# Refining a nanobody against a CENP-V/GFA domain-containing protein

The target is a CENP-V/GFA domain-containing protein, or possibly one domain of it.

Target sequence: MGEEYKVCCDCGSVEATMYGVPRVTGICHCSDCRELRQVPFFQVVAYEEPNLKLTKGEDNVMGFQHPTKRMKRIFCKSCGETIYSTNGMNWKIVSQLLVKKSNDNELPEIMKPRAHFFYSSRVIDVNDNLPGKD

Starting nanobody, numbered sequentially along the chain: EVQLVESGGGLVQPGGSLRLSCVGSGRTFDIVQEGWYRQAPGQEPEFLARIYDSGSTIYADSVKGRFTISRDLAKSTVYLQMDYLKPEDTAVYYCNALSFREGIDAWGQGTQVTVSS

Predicted structure:
Amino acid sequence: MGEEYKVCCDCGSVEATMYGVPRVTGICHCSDCRELRQVPFFQVVAYEEPNLKLTKGEDNVMGFQHPTKRMKRIFCKSCGETIYSTNGMNWKIVSQLLVKKSNDNELPEIMKPRAHFFYSSRVIDVNDNLPGKD
Amino acid sequence: EVQLVESGGGLVQPGGSLRLSCVGSGRTFDIVQEGWYRQAPGQEPEFLARIYDSGSTIYADSVKGRFTISRDLAKSTVYLQMDYLKPEDTAVYYCNALSFREGIDAWGQGTQVTVSS
Repeated sequence: MGEEYKVCCDCGSVEATMYGVPRVTGICHCSDCRELRQVPFFQVVAYEEPNLKLTKGEDNVMGFQHPTKRMKRIFCKSCGETIYSTNGMNWKIVSQLLVKKSNDNELPEIMKPRAHFFYSSRVIDVNDNLPGKD
Repeated sequence: EVQLVESGGGLVQPGGSLRLSCVGSGRTFDIVQEGWYRQAPGQEPEFLARIYDSGSTIYADSVKGRFTISRDLAKSTVYLQMDYLKPEDTAVYYCNALSFREGIDAWGQGTQVTVSS
């Protein structure tokens, strides 16, 4: 039971809906996230597979399966924006920043990050009050 | 291997209370969060409550105000206090502990809670 939250690509042709409380929220420092997204860390909101669905433009996406890892990136065919990625635990992972962009630059309270993950793999320090976990 | 064991389930009358316990054992490193879920027959698992490493908690709307998650770090135990129980609370209750480091997504075997007259 829970609320619905939506994300949309820049061109508007693809939309995903997230249902209820996310499984995980945080800041990932792992090399896989850094490589897949080309960022020094990745702010994640993760849902279990059934709790995130493409609800608009499901025929207008493509997937990129990482050649050596159990990670797949799903993106809009029209504008190229990544909607979500997957991991080896069957989670669908959305950028926290895409959520903010799709929600009037606000992040719902239940999606705020709770920890830094894979903290020993960090390439920069983020000075906040969140615990670092590995 | 992390192992979780739930206890405290049983039969209770509407309006009653139960406290579930979840004892963790094995090698556990950097647990990110611990929580409780339930599943009625033929339904998807339902999230109930979660406690983070910081001590902060969140609750599903369906149980907010009636259920309380807490933990005793010295005993490696997480609790779910369930008050003012209703027949719709009848389900198998599972605890969960999550750690990313070793891909640990540990679940207990579940404990049955039945609320009926």

All structures and effects on binding described here come from computational prediction, not from laboratory measurement.

## 1. L98V + G103E

As far as binding the target goes, L98V + G103E is predicted to be detrimental. Both replacements lie in the binder's CDR3. The shorter V98 still rests on target W91, while E103 forms a salt bridge with target R70 and touches G88 and M89, where glycine had no steady contact. However, binder F100 loses target F118, and binder R101 loses its backbone hydrogen bond to target D134. These losses may outweigh the gains. The starting design remains the template, the design on which the next variant is built.

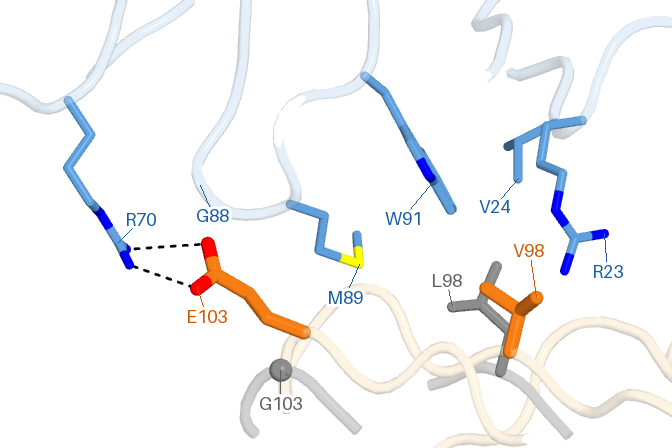
L98V + G103E beside target R23, R70, M89 and W91, with old side chains in gray, new ones in orange and target residues in blue. Here and below, any dashes link polar atoms that lie close in one sampled model; a bond that most other predictions lack is treated as absent in the text.

## 2. V32L + F100L

With V32L + F100L, the binder is predicted to bind the target more readily. In CDR1, L32 keeps valine's contact with target F117 but leaves K133. In CDR3, L100 gives up target V24 and stays against W91, F117 and F118. The pose shifts, moving binder D30 away from the like-charged target D134, at the cost of the D53 salt bridge to target K133 and the R101 hydrogen bond to target D134. Flexible leucines may fit this aromatic surface more comfortably, though neither can be credited alone. This variant becomes the template.

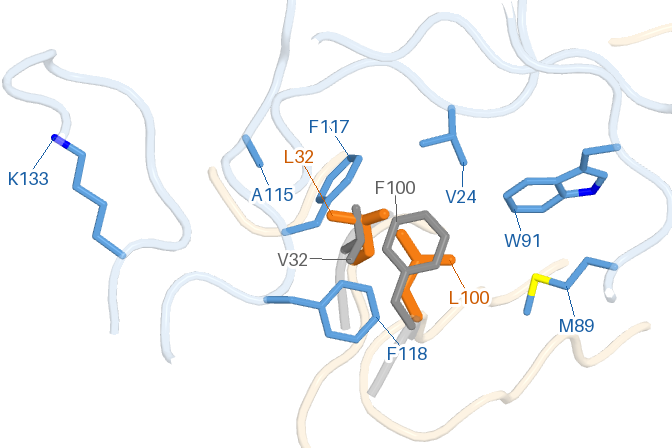
V32L + F100L with target V24, W91, F117, F118 and K133.

## 3. R50L + L98F

If you make R50L + L98F, predicted binding falls sharply. No reliable pose emerges, so only the old contacts offer clues. In the template, CDR2 residue R50 hydrogen-bonds to the backbone of target P22, which a leucine side chain cannot do. Phenylalanine at binder position 98 may also be too bulky against target W91. Neither replacement is kept.

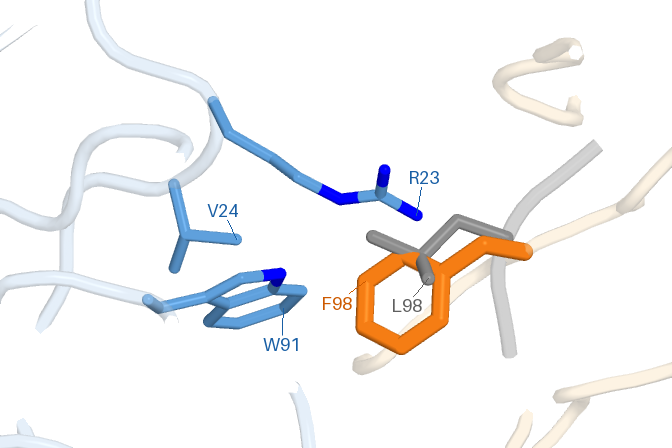
L98F near target R23, V24 and W91.

## 4. I58N + D105E

For binding, I58N + D105E is predicted to be strongly detrimental, and the model cannot place the binder with confidence. I58, in CDR2, only grazes target V21 and R114, whereas D105, in CDR3, forms a salt bridge with target R23. Glutamate keeps the charge but adds a methylene, which may misalign that pairing. The polar asparagine could also contribute. The template stands.

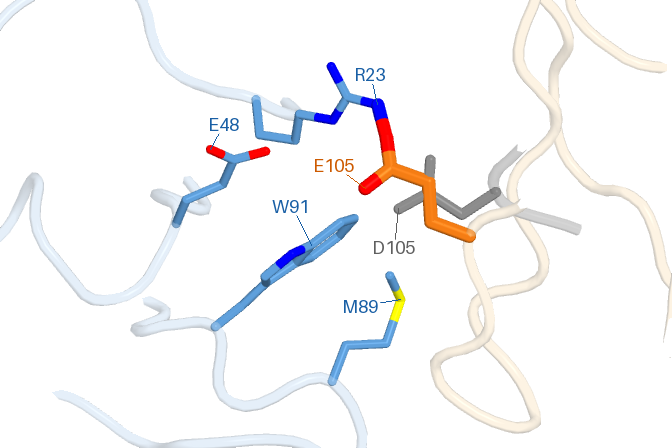
D105E near target R23, E48, M89 and W91.

## 5. Y52T + G103S

Carrying Y52T + G103S, the binder is expected to bind far less readily, with no dependable pose. The ring of CDR2 residue Y52 lies against target R114, and threonine probably cannot reach as far. Binder G103 has no steady contact to lose, although serine could restrict the loop's shape. Both replacements are dropped.

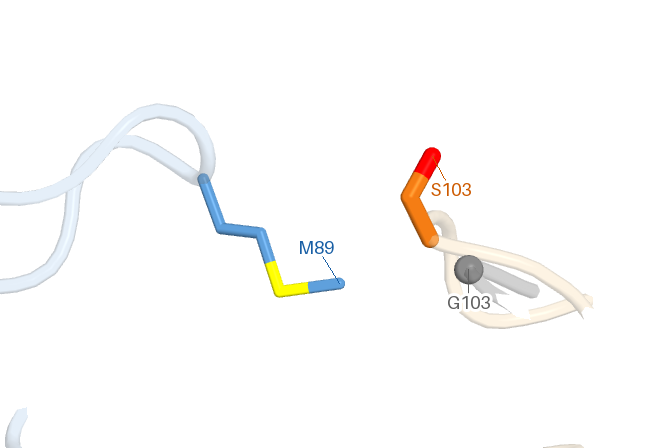
G103S near target M89, with the variant laid onto the earlier design's pose.

## 6. L98I + L100F

Make L98I + L100F, and modelled binding goes down. Binder I98 retains target W91 and adds R23, while the restored F100 regains target V24 alongside W91, F117 and F118. The pose shifts, and binder R50 moves away from the like-charged target R23. These look like gains, so the contacts do not explain the result. As in variant 1, position 98 receives a residue branched close to the backbone, which may suit CDR3 poorly, but F100 could equally be responsible. The template keeps both leucines.

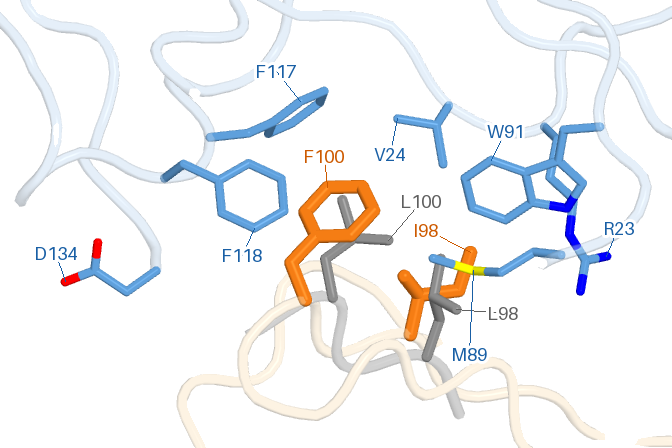
L98I + L100F with target R23, V24, W91, F117 and F118.

## 7. S54P + N96D

In terms of binding, S54P + N96D is computed to be highly detrimental, leaving the pose uncertain. Binder N96, at the base of CDR3, hydrogen-bonds to target R23. Aspartate might seem a natural partner for arginine, but binder D105 already supplies a negative charge there, and another may be unwelcome. Alternatively, proline may distort CDR2, where S54 lightly brushes target P131. The template is unchanged.

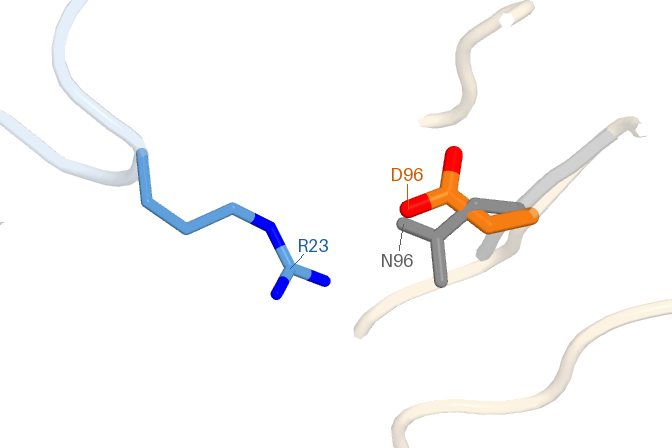
N96D near target R23, with the variant laid onto the earlier design's pose.

## 8. R50W + L100W

Given R50W + L100W, the binder is predicted to bind much less readily, and it docks differently. Binder W50 loses the hydrogen bond to target P22 and finds no steady partner. W100 keeps target W91 and F117, leaves F118, reaches V24, C28, C33, V44 and I93, and hydrogen-bonds through its backbone to N87. Burying this large ring apparently does not compensate for losing the original arrangement. The variant is set aside.

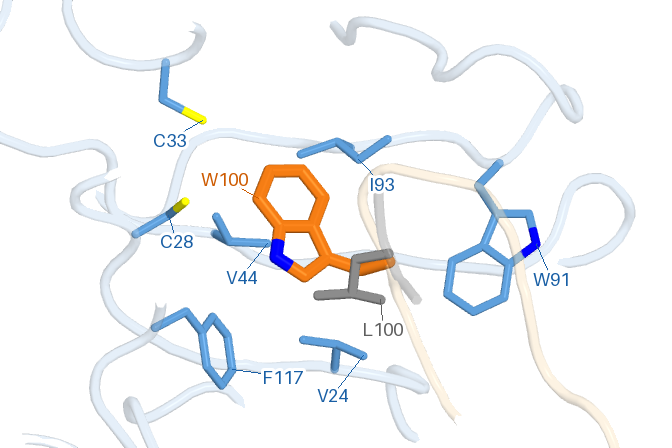
L100W among target V24, C28, C33, V44, W91, I93 and F117, with the old binder laid onto the new pose.

## 9. I31L + Q33G

If you introduce I31L + Q33G into CDR1, predicted binding drops steeply and no convincing complex forms. Binder I31 has no regular target contact, while Q33 hydrogen-bonds to the backbone of target R23. Glycine removes that side chain entirely, possibly leaving a gap and a looser loop, though an effect of L31 cannot be excluded. Neither replacement carries forward.

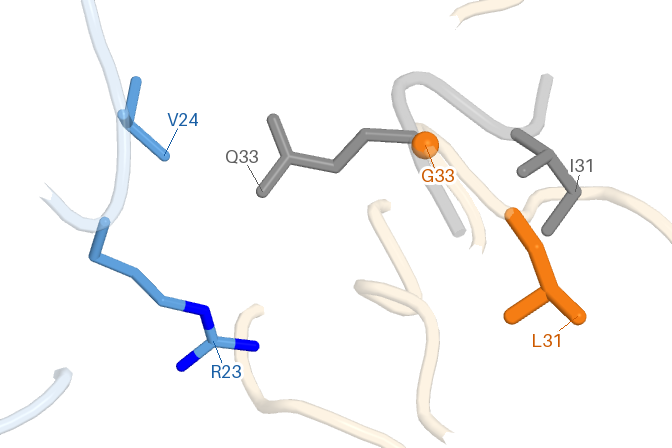
I31L + Q33G near target R23 and V24, with the variant laid onto the earlier design's pose.

## 10. I58V + R101W

Where binding is concerned, I58V + R101W is predicted to be very detrimental, and the binder's placement becomes unreliable. Both original residues are peripheral: binder I58 skims target V21 and R114, and binder R101 skims target F118. Such light contacts do not explain the loss, although exchanging a flexible, charged side chain for a bulky ring might disturb CDR3. The template stays.

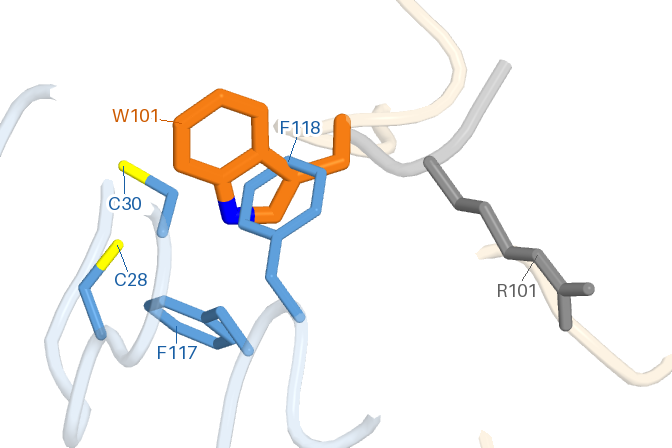
R101W near target C28, C30, F117 and F118, with the variant laid onto the earlier design's pose.

## 11. Y52W + N96K

With Y52W + N96K, the binder is expected to bind far less readily and has no well-defined pose. Lysine puts a positive charge where binder N96 hydrogen-bonds to target R23, so repulsion is plausible. Tryptophan may also fit poorly where binder Y52 meets target R114. Both charges have now fared badly at position 96, hinting at a preference for the neutral amide, though neither is tested alone. The template is retained.

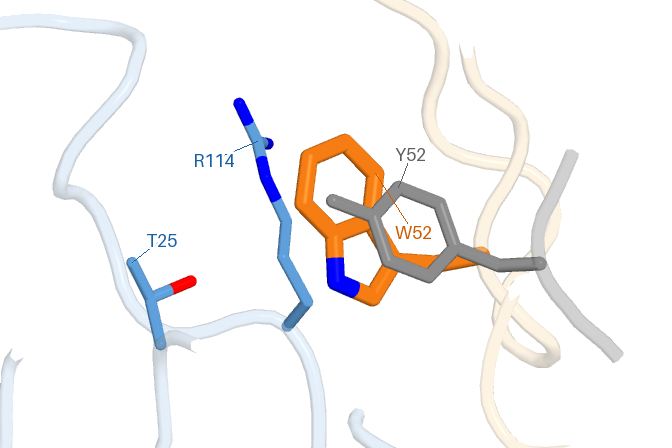
Y52W near target T25 and R114.

## 12. R50S + D105S

If you make R50S + D105S, computed binding goes down heavily, and no trustworthy pose remains. Serine is probably too short to replace the hydrogen bond from binder R50 to target P22, and it lacks the charge for the D105 salt bridge with target R23. The variant thus appears to release neighboring anchors together, and it is discarded.

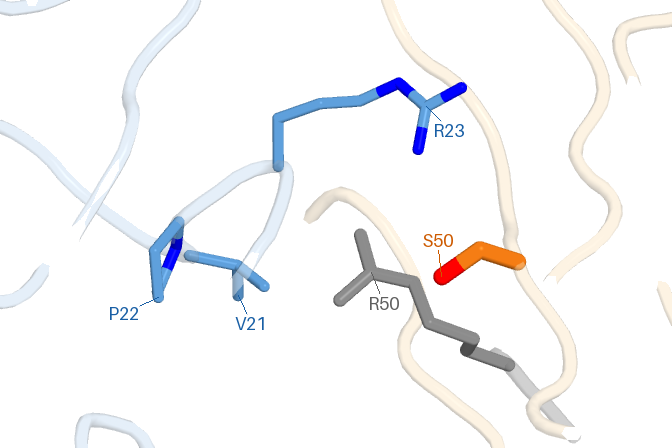
R50S near target V21, P22 and R23.

## 13. R50Y + L100R

As far as binding goes, R50Y + L100R is predicted to be severely detrimental, with the docking unresolved. Tyrosine can donate a hydrogen bond, but its rigid ring may not reach the backbone of target P22 as binder R50 does. Arginine at binder position 100 brings a charge to target W91, F117 and F118, where shedding its water could be costly. Neither replacement is adopted.

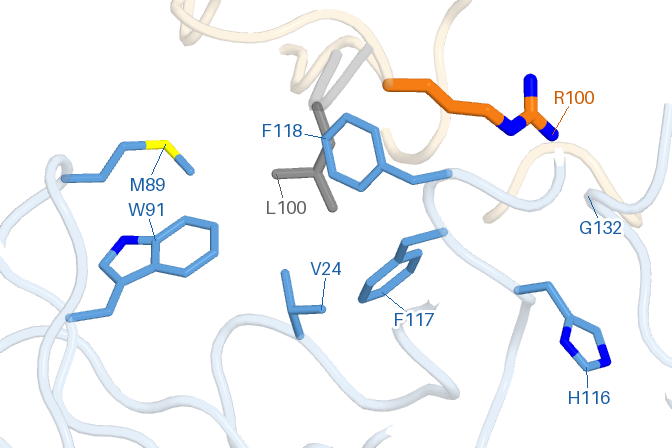
L100R near target V24, W91, F117 and F118.

## 14. Q33L + D105T

Bearing Q33L + D105T, the binder is predicted to bind much less readily, and its pose cannot be determined with confidence. Both replacements affect partners of target R23. Leucine cannot make the hydrogen bond from binder Q33 to that residue's backbone, and threonine cannot make the salt bridge from binder D105 to its side chain. Either loss could matter, and the template is unchanged.

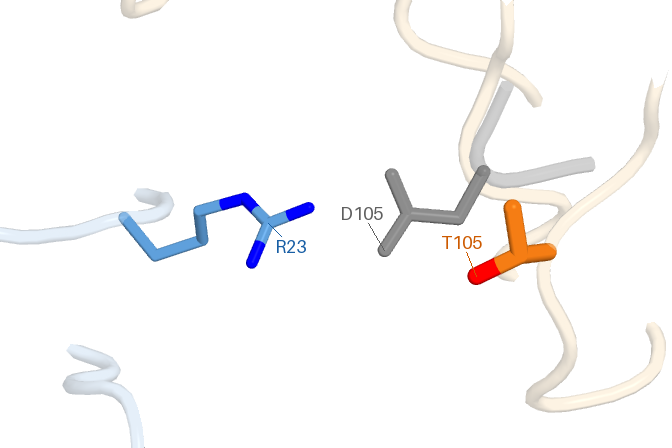
D105T near target R23.

## 15. Q33L + G103E

Make Q33L + G103E, and predicted binding goes up. Binder L33 gives up the hydrogen bond and only brushes target R23 and V24, while E103 gains a salt bridge with target R70. The pose shifts: binder R50 now lies against target R23 and hydrogen-bonds to its backbone, and binder Y52 bonds to the backbone of target T25. CDR2 seems to take over the role of Q33.

This variant becomes the template. Each replacement has appeared in a poorer variant, which casts suspicion on their former partners, D105T and L98V, although variant 1 used a different template.

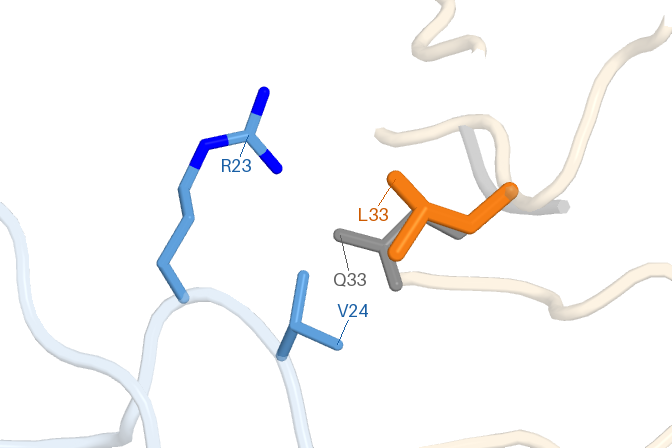
Q33L beside target R23 and V24.

## 16. R50H + Y52F

For binding the target, R50H + Y52F is modelled as strongly detrimental. Binder H50 has no steady contact, forfeiting the backbone hydrogen bonds to target P22 and R23. F52 lacks the hydroxyl for bonding to target T25 and moves from R114 to A115 and P131. As the pose shifts, binder S54 and S56 lose their hold on target R114, and binder I58 loses target I110. These seemingly conservative replacements appear to unseat much of CDR2, and the template stands.

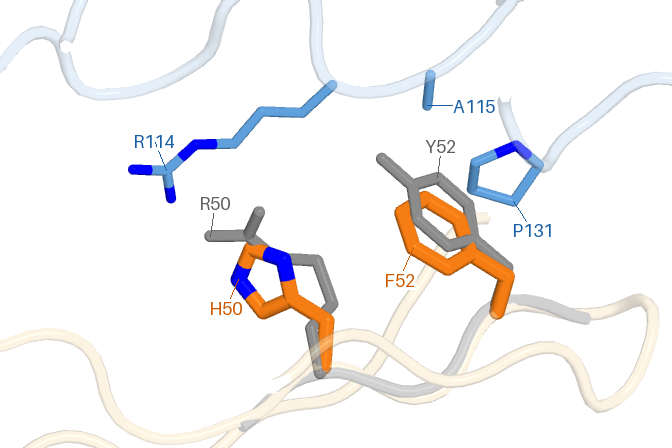
R50H + Y52F with target R114, A115 and P131, with the old binder laid onto the new pose.

## 17. I31L + I58Q

With I31L + I58Q, the binder is expected to bind less readily. Binder Q58 only grazes target I110, against which isoleucine sat firmly. CDR1 engages target K133, with a backbone hydrogen bond from L31, a salt bridge from D30 and packing from L32, and binder D53 also pairs with it. Meanwhile, binder R50 stops packing against target R23, and Y52 and S54 lose their bonds to the target backbone at T25 and R114. Gaining K133 seems a poor trade for those contacts, and the variant is dropped.

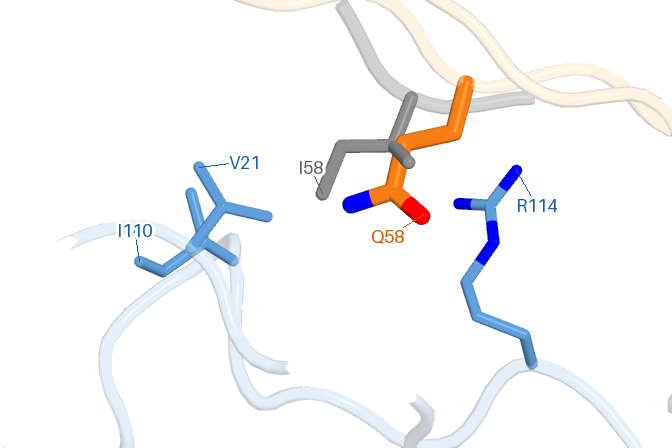
I58Q near target V21, I110 and R114.

## 18. S54V + I58Q

If you make S54V + I58Q, predicted binding stays about the same. Binder V54 loses the hydrogen bond to the backbone of target R114 but lies along P131, G132 and K133, and binder S56 bonds to R114 instead. Q58 trades target I110 for R114. Binder Y37 gains a hydrogen bond to target R23 and Y52 reaches target F117, while binder L100 leaves target W91. The changes seem to balance. Since I58Q is shared with variant 17, either I31L hurts there or S54V compensates here. The template is kept.

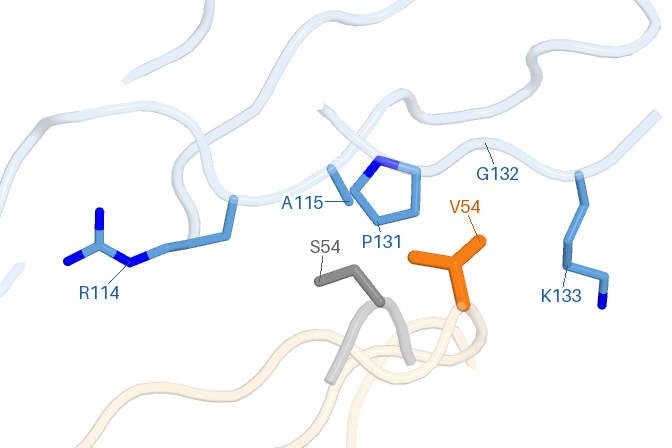
S54V with target R114, P131, G132 and K133.

## The resulting design

The best design is variant 15, which carries V32L + Q33L + F100L + G103E. It is predicted to bind far better than the starting nanobody, with a confidently modelled interface.

Final sequence: EVQLVESGGGLVQPGGSLRLSCVGSGRTFDILLEGWYRQAPGQEPEFLARIYDSGSTIYADSVKGRFTISRDLAKSTVYLQMDYLKPEDTAVYYCNALSLREEIDAWGQGTQVTVSS

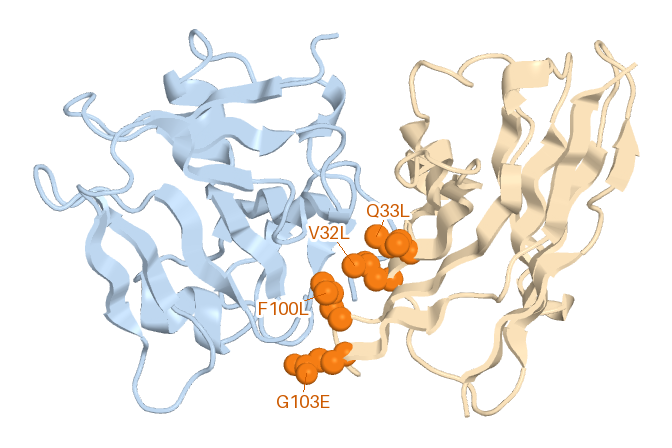
The whole final complex, with the target in pale blue, the binder in pale orange and the side chains that differ from the start as orange spheres.

## What this target wants from a binder

Because every variant combines replacements, preferences at single positions remain inferences. The predictions favor a polar network around target P22, R23 and T25. Binder R50 supplies a long hydrogen-bond donor to the backbone, despite the like charge of R23, and Y52 supplies a hydroxyl to T25 and a ring against R114. Neutral N96 and the short, acidic D105 hold the R23 side chain. Every variant that alters one of these positions is predicted to bind much worse.

At target W91, F117 and F118, the predictions favor medium-sized hydrophobic side chains, with leucines at binder positions 32, 98 and 100. They also favor L33 together with an acidic E103 facing target R70. Binder F47 covers target V21, while positions 54 and 58 appear to allow some variation.

The predictions argue against charge at binder positions 96 and 100, and against aromatic bulk at 98 and 100. They also discourage seeking extra contacts, such as those with target K133, at the expense of the CDR2 hydrogen bonds to the target's backbone.